# Nanobody variants against a DUF3846 domain-containing protein

A tyrosine just past the end of a β-strand marked this site on the DUF3846 domain-containing protein from Eubacteriales, among hydrophobic side chains and an acidic loop. All structures and outcomes here were computed rather than measured, and real binding may differ.

Target sequence: MKVLMVEPGKSPYAAEIESGLKSLQAAVGGDIQAVYPYEDPVALICNEEGKLMGLPLNRALFDDDGHIYDIVSGNFLIVGLGEEDFTDLSPDLMEKYGEQFKYPEKFARIAGEIIAVKQPATNEHREKPMMHHSGPDL

Starting nanobody: EVQLVESGGGVVQPGGSLRLSCAASGFPLRRSAMAWYRQAAGIERELIASIVGRDNINYVDSVKGRFTISRDNSENTMYLQMNSLRAEDTGLYYCARLLFPRFGPTYWGQGTLVTVSS

Predicted structure:
Amino acid sequence: MKVLMVEPGKSPYAAEIESGLKSLQAAVGGDIQAVYPYEDPVALICNEEGKLMGLPLNRALFDDDGHIYDIVSGNFLIVGLGEEDFTDLSPDLMEKYGEQFKYPEKFARIAGEIIAVKQPATNEHREKPMMHHSGPDL
Amino acid sequence: EVQLVESGGGVVQPGGSLRLSCAASGFPLRRSAMAWYRQAAGIERELIASIVGRDNINYVDSVKGRFTISRDNSENTMYLQMNSLRAEDTGLYYCARLLFPRFGPTYWGQGTLVTVSS
């Protein structure tokens, strides 16, 4: 199953993982939560207890008004939606969400509000890319 | 804390209508995978309707055209509108939060009883 991996402090990378619950749990380091923040047919899969475990803050999620409503803790994946199961993330959605999450985020409290501060991309961490999905630069 | 509270069950005649509610707290319904299950006596719970994310709605064939799943995001409440009720629709109705349909529920409500009888 082809997925987009998003790790705290790093740019995302395409990966191929085995299908099924155990593979998803291994990727996030615990029991999984699935949320559906986007209109595209994708799921965001993260650690269900990531905040309770104190996992590092990763990326913000924004409501329709552009306000942060959640911050994902720990590793997360973007996966495609089949009829009854998760499936391959399509090449165009891989590129779209790869660009959306390209810049790691740090979080600061300014005037009582939490803001996301974009950080430089980290392309040097691409190990074993999905060559036929990530393009020729690997 | 995640909580799911169903209401709206009751006794109704065949051909009648009923609207079930599921009030959720601790997470936003509009960004979740949610479902209604029902359990007839002596049978395992069956998925009858699901709503995933913003617009992904599915029904089991036996309820298509009769039941409508919906939600009110401002009240964080999911509904099941049940029309043209039949005796076979009698059972305990649960709302549930899913990972995705294949993986089944991560949280259950307590259930609300629907009885369709003459």

Numbering is sequential along each chain, with no antibody scheme. At the start, nanobody residues Arg31, Ala33, Val52, Leu99 and Phe100 surrounded that tyrosine, Tyr36, and CDR3 also reached target Glu84, Asp85 and Phe86. Each design was compared with its parent, the best design up to that point.

## Phenylalanine 100 to glutamate

The glutamate design scored below the starting parent. Phe100 in CDR3 had lain against target Tyr36, Leu81 and Glu84 through Phe86, whereas Glu100 met target Leu57 in a different pose. A carboxylate probably suited neither the hydrophobic nor the acidic neighbours.

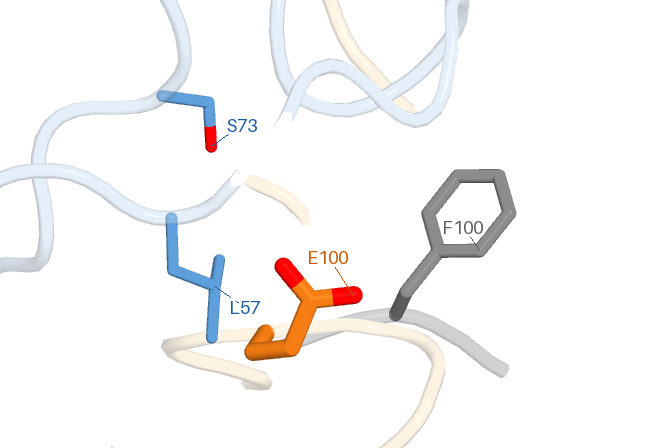
Phenylalanine 100 (gray) to glutamate (orange) near target Leu57 and Ser73 (blue), with the old binder overlaid on the new pose. Dashes in these pictures mark polar contacts in a single prediction; the text counts only contacts that most of the models share.

## Arginine 97 to leucine

Leucine here was expected to hurt badly. Arg97 had only grazed target Gln33, yet the variant could not be placed reliably on the target. So slight a contact did not explain the loss.

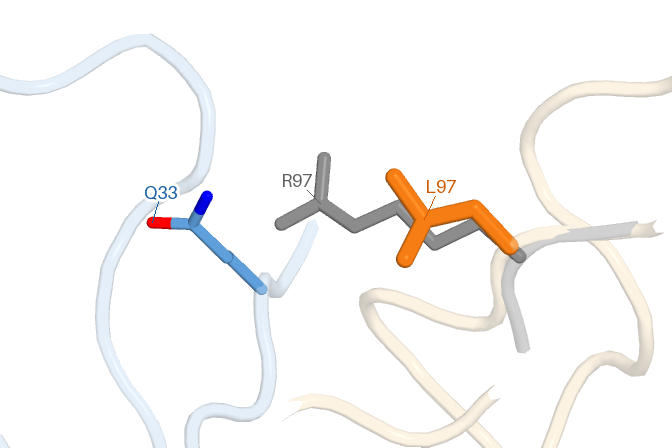
Arginine 97 to leucine near target Gln33, overlaid on the parent's pose.

## Alanine 33 to lysine, arginine 102 to glycine, phenylalanine 103 to arginine, tyrosine 107 to glutamine

This combination was a far poorer predicted binder, with no dependable pose. In the parent, Ala33 touched target Tyr36, Arg102 paired with target Asp85, Phe103 rested on target Leu21 and Phe86, and Tyr107 hydrogen-bonded to target Glu48. Disturbing any of these could have contributed.

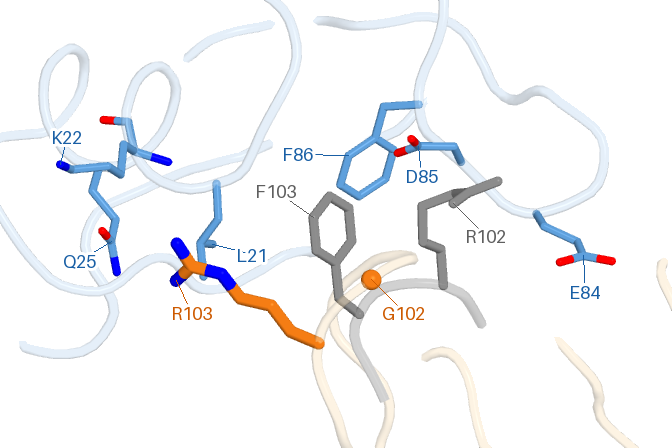
Phenylalanine 103 to arginine and arginine 102 to glycine, overlaid on the parent's pose near target Leu21, Asp85 and Phe86.

## Serine 32 to tyrosine

The tyrosine design scored far above the parent and replaced it. Ser32 in CDR1 had scarcely reached target Tyr36, while Tyr32 packed against target Val35. Covering that hydrophobic strand residue with a ring plausibly outweighed the contact that nanobody Arg31 lost with target Pro37.

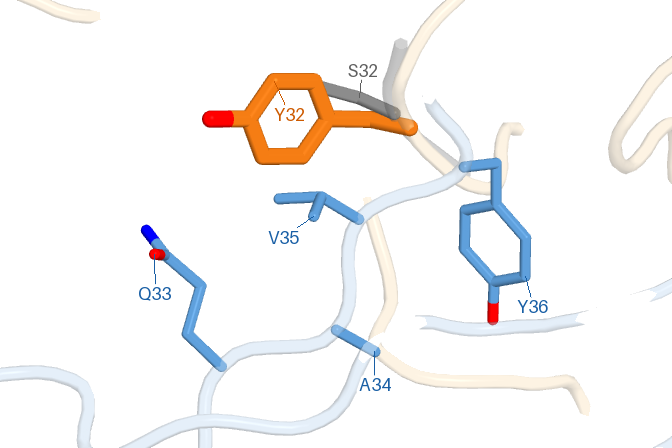
Serine 32 to tyrosine beside target Gln33 through Tyr36.

## Tyrosine 32 to valine

Valine made a much poorer predicted binder. It gave up the packing against target Val35 and only brushed Tyr36, as serine had. Hydrophobicity apparently could not substitute for reach.

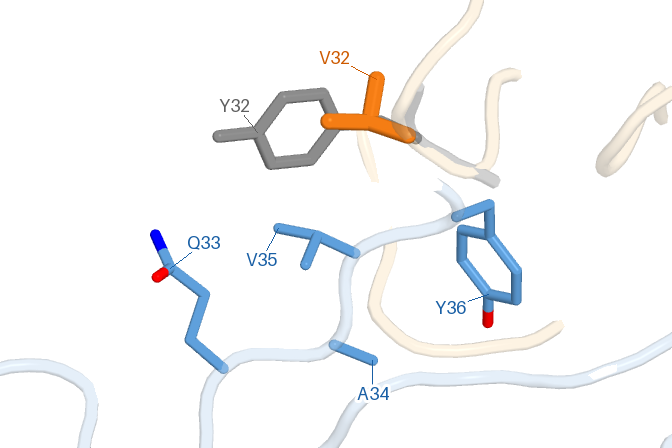
Tyrosine 32 to valine beside target Val35 and Tyr36.

## Arginine 97 to tyrosine

This mutation scored far below the parent, although Tyr97 hydrogen-bonded to target Gln33, which arginine had hardly touched. The contacts again gave no explanation. Since leucine also fared badly, Arg97 may have supported the shape of CDR3 or complemented the target's negative charge.

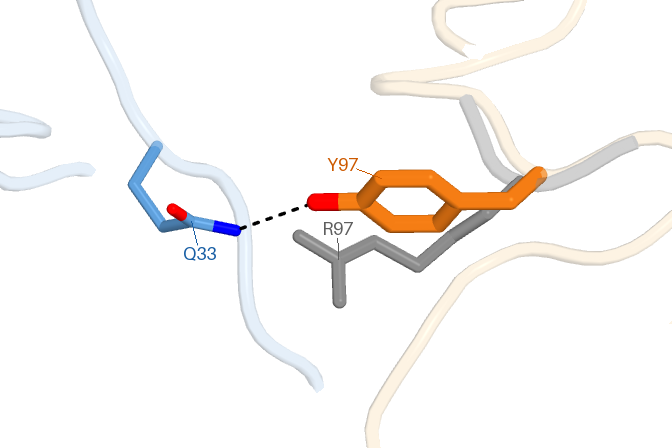
Arginine 97 to tyrosine beside target Gln33.

## Arginine 31 to valine, asparagine 58 to histidine, phenylalanine 100 to isoleucine, phenylalanine 103 to tyrosine

Together these mutations were expected to help, and the design became the parent. Val31 kept the backbone hydrogen bond with target Tyr36 while trading target Tyr69 for Pro37. His58 leaned on target Glu83, whose backbone Asn58 had hydrogen-bonded.

Ile100 held target Glu84 through Phe86 but released Tyr36, Leu81 and Gly82, and nanobody Val52 picked up Leu81. Tyr103 preserved the packing on target Leu21 and Phe86 and added a hydrogen bond to the Leu21 backbone. No single mutation could be credited.

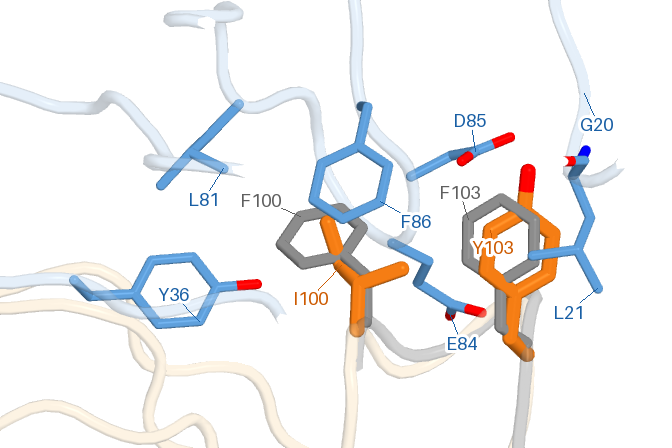
Phenylalanine 100 to isoleucine and phenylalanine 103 to tyrosine near target Leu21, Tyr36, Leu81 and Phe86.

## Valine 31 to tyrosine

Tyrosine scored about level with the parent and was not kept. It retained the contacts with target Tyr36 and Pro37 and added Tyr69, while nanobody Arg30 gained a salt bridge to target Asp64. The backbone bond to Tyr36, which needs no particular side chain, may have mattered more than extra packing.

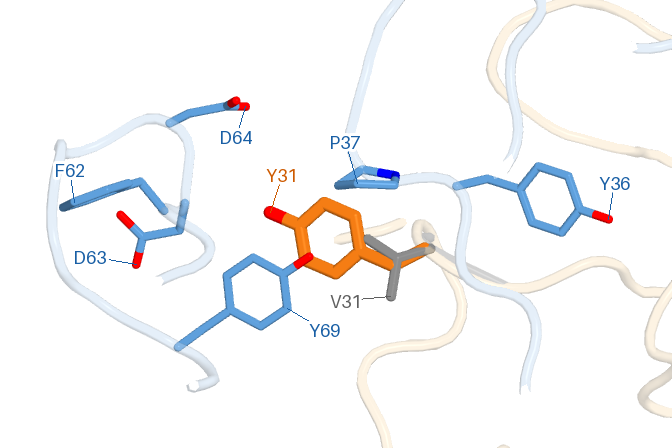
Valine 31 to tyrosine near target Tyr36, Pro37 and Tyr69.

## Arginine 30 to lysine

Lysine was expected to make little difference, so the parent stayed. Arg30 had only skimmed target Tyr36, whereas Lys30 formed a salt bridge with target Asp64. Such pairs often gain little, because both charges must shed water to meet.

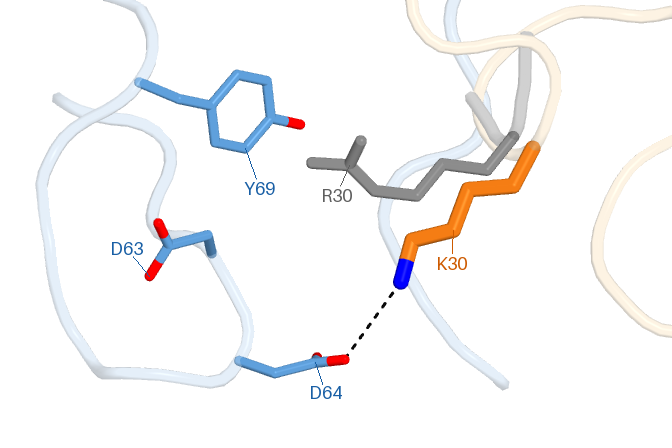
Arginine 30 to lysine near target Asp63, Asp64 and Tyr69.

## Arginine 30 to glutamine, tyrosine 32 to arginine, asparagine 56 to tyrosine, arginine 102 to isoleucine

The combined design scored far below the parent. Gln30 remained peripheral, Arg32 kept target Val35 and hydrogen-bonded to Gln33 and Ala34, and Tyr56 gained packing on target Leu81 through Glu83. Ile102 still touched target Asp85 but lost the salt bridge to it and the backbone bond with Glu84. Those losses, or removal of the Tyr32 ring, may have outweighed the additions.

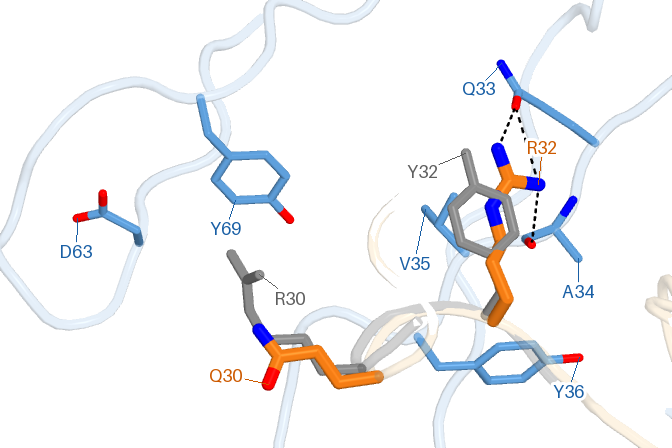
Tyrosine 32 to arginine and arginine 30 to glutamine near target Gln33 through Tyr36.

## Valine 52 to isoleucine, isoleucine 100 to serine, arginine 102 to leucine, tyrosine 103 to histidine

These mutations gave a much poorer predicted binder. Ile52 lost target Leu81, and Ser100 retained only target Phe86. Leu102 kept the backbone bond with target Glu84 but could form no salt bridge, while His103 left target Leu21 and hydrogen-bonded to Asp85. Thinner hydrophobic coverage was a possible cause, though the effects could not be separated.

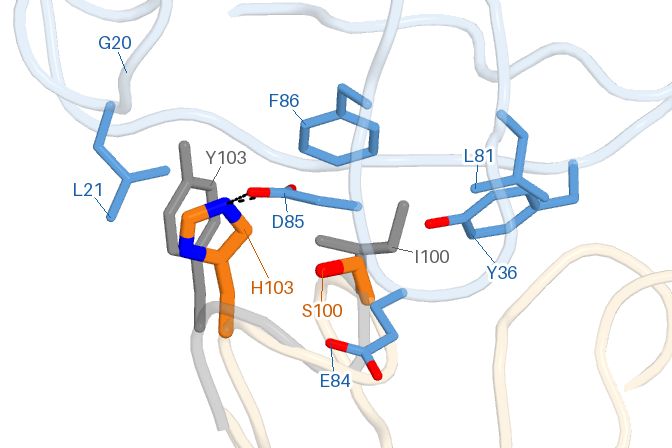
Tyrosine 103 to histidine and isoleucine 100 to serine near target Leu21, Asp85 and Phe86.

## Valine 52 to tryptophan

Tryptophan in CDR2 was expected to hurt. Like valine, it touched target Tyr36 and Leu81, but it also reached Glu83, which nanobody His58 no longer contacted. The bulky indole may have displaced its neighbour.

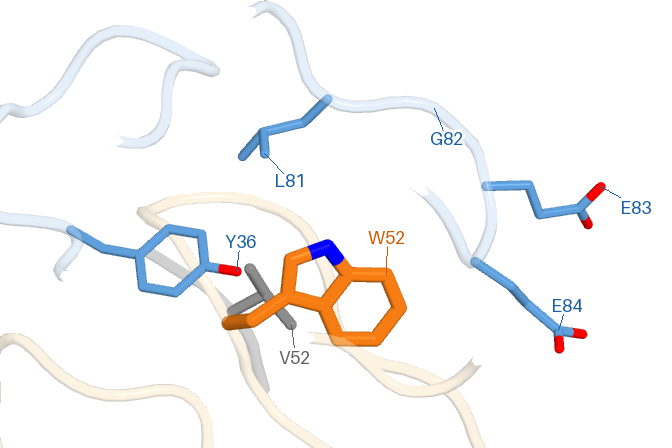
Valine 52 to tryptophan near target Tyr36, Leu81 and Glu83.

## Valine 31 to isoleucine, leucine 99 to isoleucine, arginine 102 to glycine, tyrosine 103 to histidine

This set scored far below the parent. Ile31 extended its packing to target Val35, Tyr36 and Tyr69, but CDR3 loosened. Ile99 kept target Ile32 and bonded to the Ala34 backbone, losing its other packing and its bond to Tyr36. Gly102 made no lasting contact, and His103 hardly reached target Leu21. The CDR1 gains apparently could not compensate.

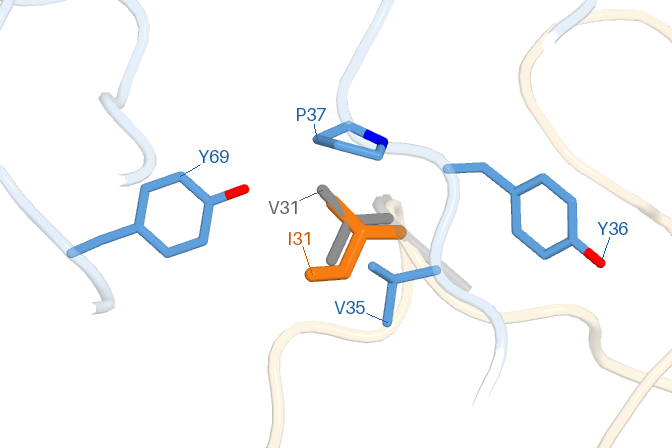
Valine 31 to isoleucine near target Val35, Tyr36, Pro37 and Tyr69.

## Tyrosine 103 to alanine

Alanine was expected to hurt greatly. The contacts with target Leu21 and Phe86 vanished along with the ring. The interface also shifted: nanobody Val52, His58 and Leu99 lost packing, while Pro101 and Arg102 gained some. This suggested that Tyr103 helped seat the whole nanobody.

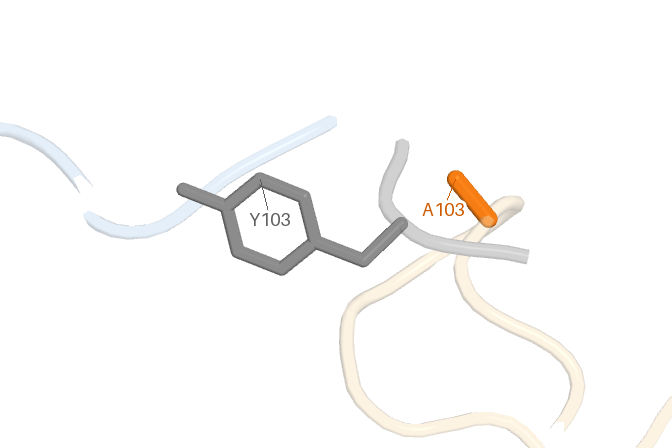
Tyrosine 103 to alanine, with the old binder overlaid on the new pose.

## Asparagine 56 to glycine

The glycine design was a comparable predicted binder and was not carried forward. Asn56 had sat at the fringe of target Leu81 and Gly82, and Gly56 made no consistent contact, so there was probably little to lose.

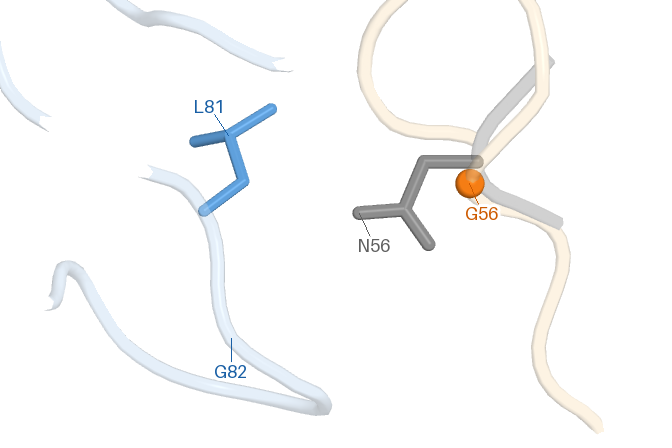
Asparagine 56 to glycine near target Leu81 and Gly82.

## Valine 31 to arginine, alanine 33 to glycine, arginine 54 to tyrosine, tyrosine 103 to leucine

This design roughly matched the parent, which was retained. Arg31 kept the backbone bond with target Tyr36, a residue Gly33 now barely met. Tyr54 lay against target Glu39 without arginine's salt bridge. Leu103 lost the hydrogen bond but still covered target Leu21 and Phe86, suggesting that an aliphatic side chain could serve there, at least in this combination.

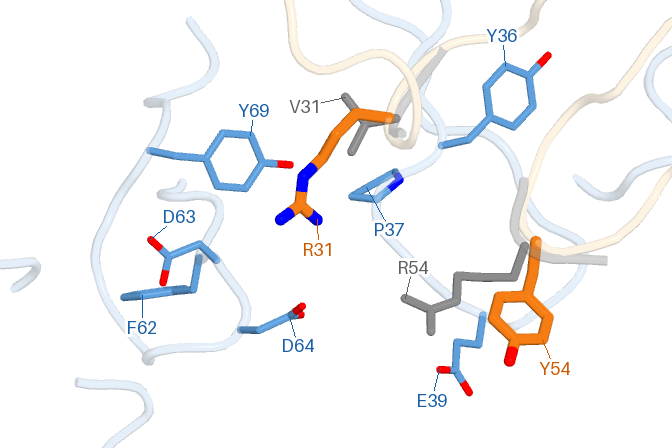
Valine 31 to arginine and arginine 54 to tyrosine near target Tyr36, Glu39 and Tyr69.

## Leucine 99 to lysine

With lysine, the design scored far below the parent. Leu99 had packed along target Ile32, Gln33 and Ala34, its backbone bonded to Tyr36. Lys99 instead made backbone bonds with target Gln33 and Ala34 and a salt bridge with Glu48. These polar contacts seemingly could not replace a nonpolar cover for the strand.

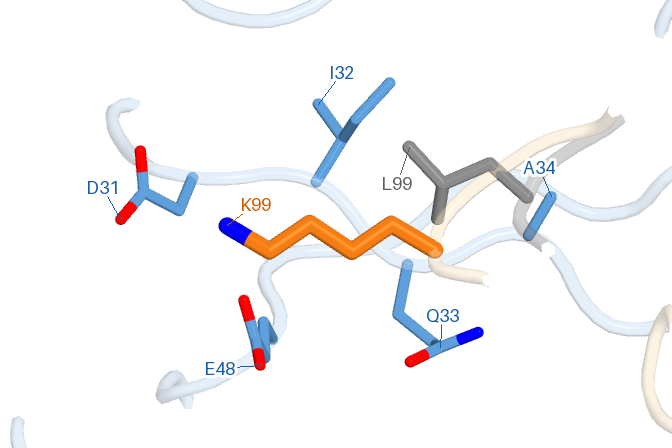
Leucine 99 to lysine near target Ile32, Gln33, Ala34 and Glu48.

## Tyrosine 103 to histidine

Histidine alone made a far poorer predicted binder. It touched target Leu21 and hydrogen-bonded to Asp85, but lost Phe86 and the bond to the Leu21 backbone. The smaller, more polar ring was probably a poor match for this hydrophobic patch.

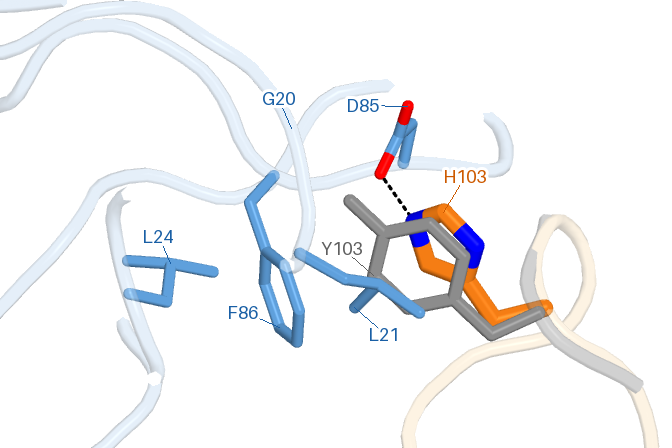
Tyrosine 103 to histidine near target Leu21, Asp85 and Phe86.

## The resulting design and the target's preferences

The best design scored far above the start. It combined serine 32 to tyrosine with arginine 31 to valine, asparagine 58 to histidine, phenylalanine 100 to isoleucine and phenylalanine 103 to tyrosine, and its interface was predicted with confidence.

Final nanobody: EVQLVESGGGVVQPGGSLRLSCAASGFPLRVYAMAWYRQAAGIERELIASIVGRDNIHYVDSVKGRFTISRDNSENTMYLQMNSLRAEDTGLYYCARLLIPRYGPTYWGQGTLVTVSS

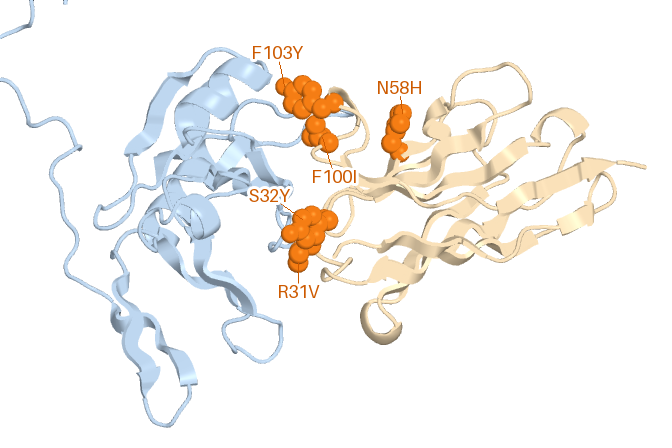
The final complex, with the target pale blue, the nanobody pale orange and side chains that differ from the start as orange spheres.

The predictions favored hydrophobic coverage of the target's strand and of its Leu21 and Phe86 patch. On the nanobody, that meant tyrosine at 32 to reach target Val35, leucine at 99 along target Ile32 through Ala34, and a large, mostly nonpolar residue at 103, such as tyrosine or possibly leucine.

They also favored compact residues at nanobody positions 33 and 52 against target Tyr36, a hydrophobic residue at 100, and arginine at 97. Arg102 suited the acidic loop, although it was only ever replaced alongside other mutations. Positions 30, 31 and 56 tolerated change, with 31 keeping its backbone bond throughout.

The predictions disfavored short side chains at 32, tryptophan at 52, leucine or tyrosine at 97, lysine at 99, glutamate at 100, and alanine or histidine at 103. New hydrogen bonds or salt bridges did not make up for lost packing at 99 or 103.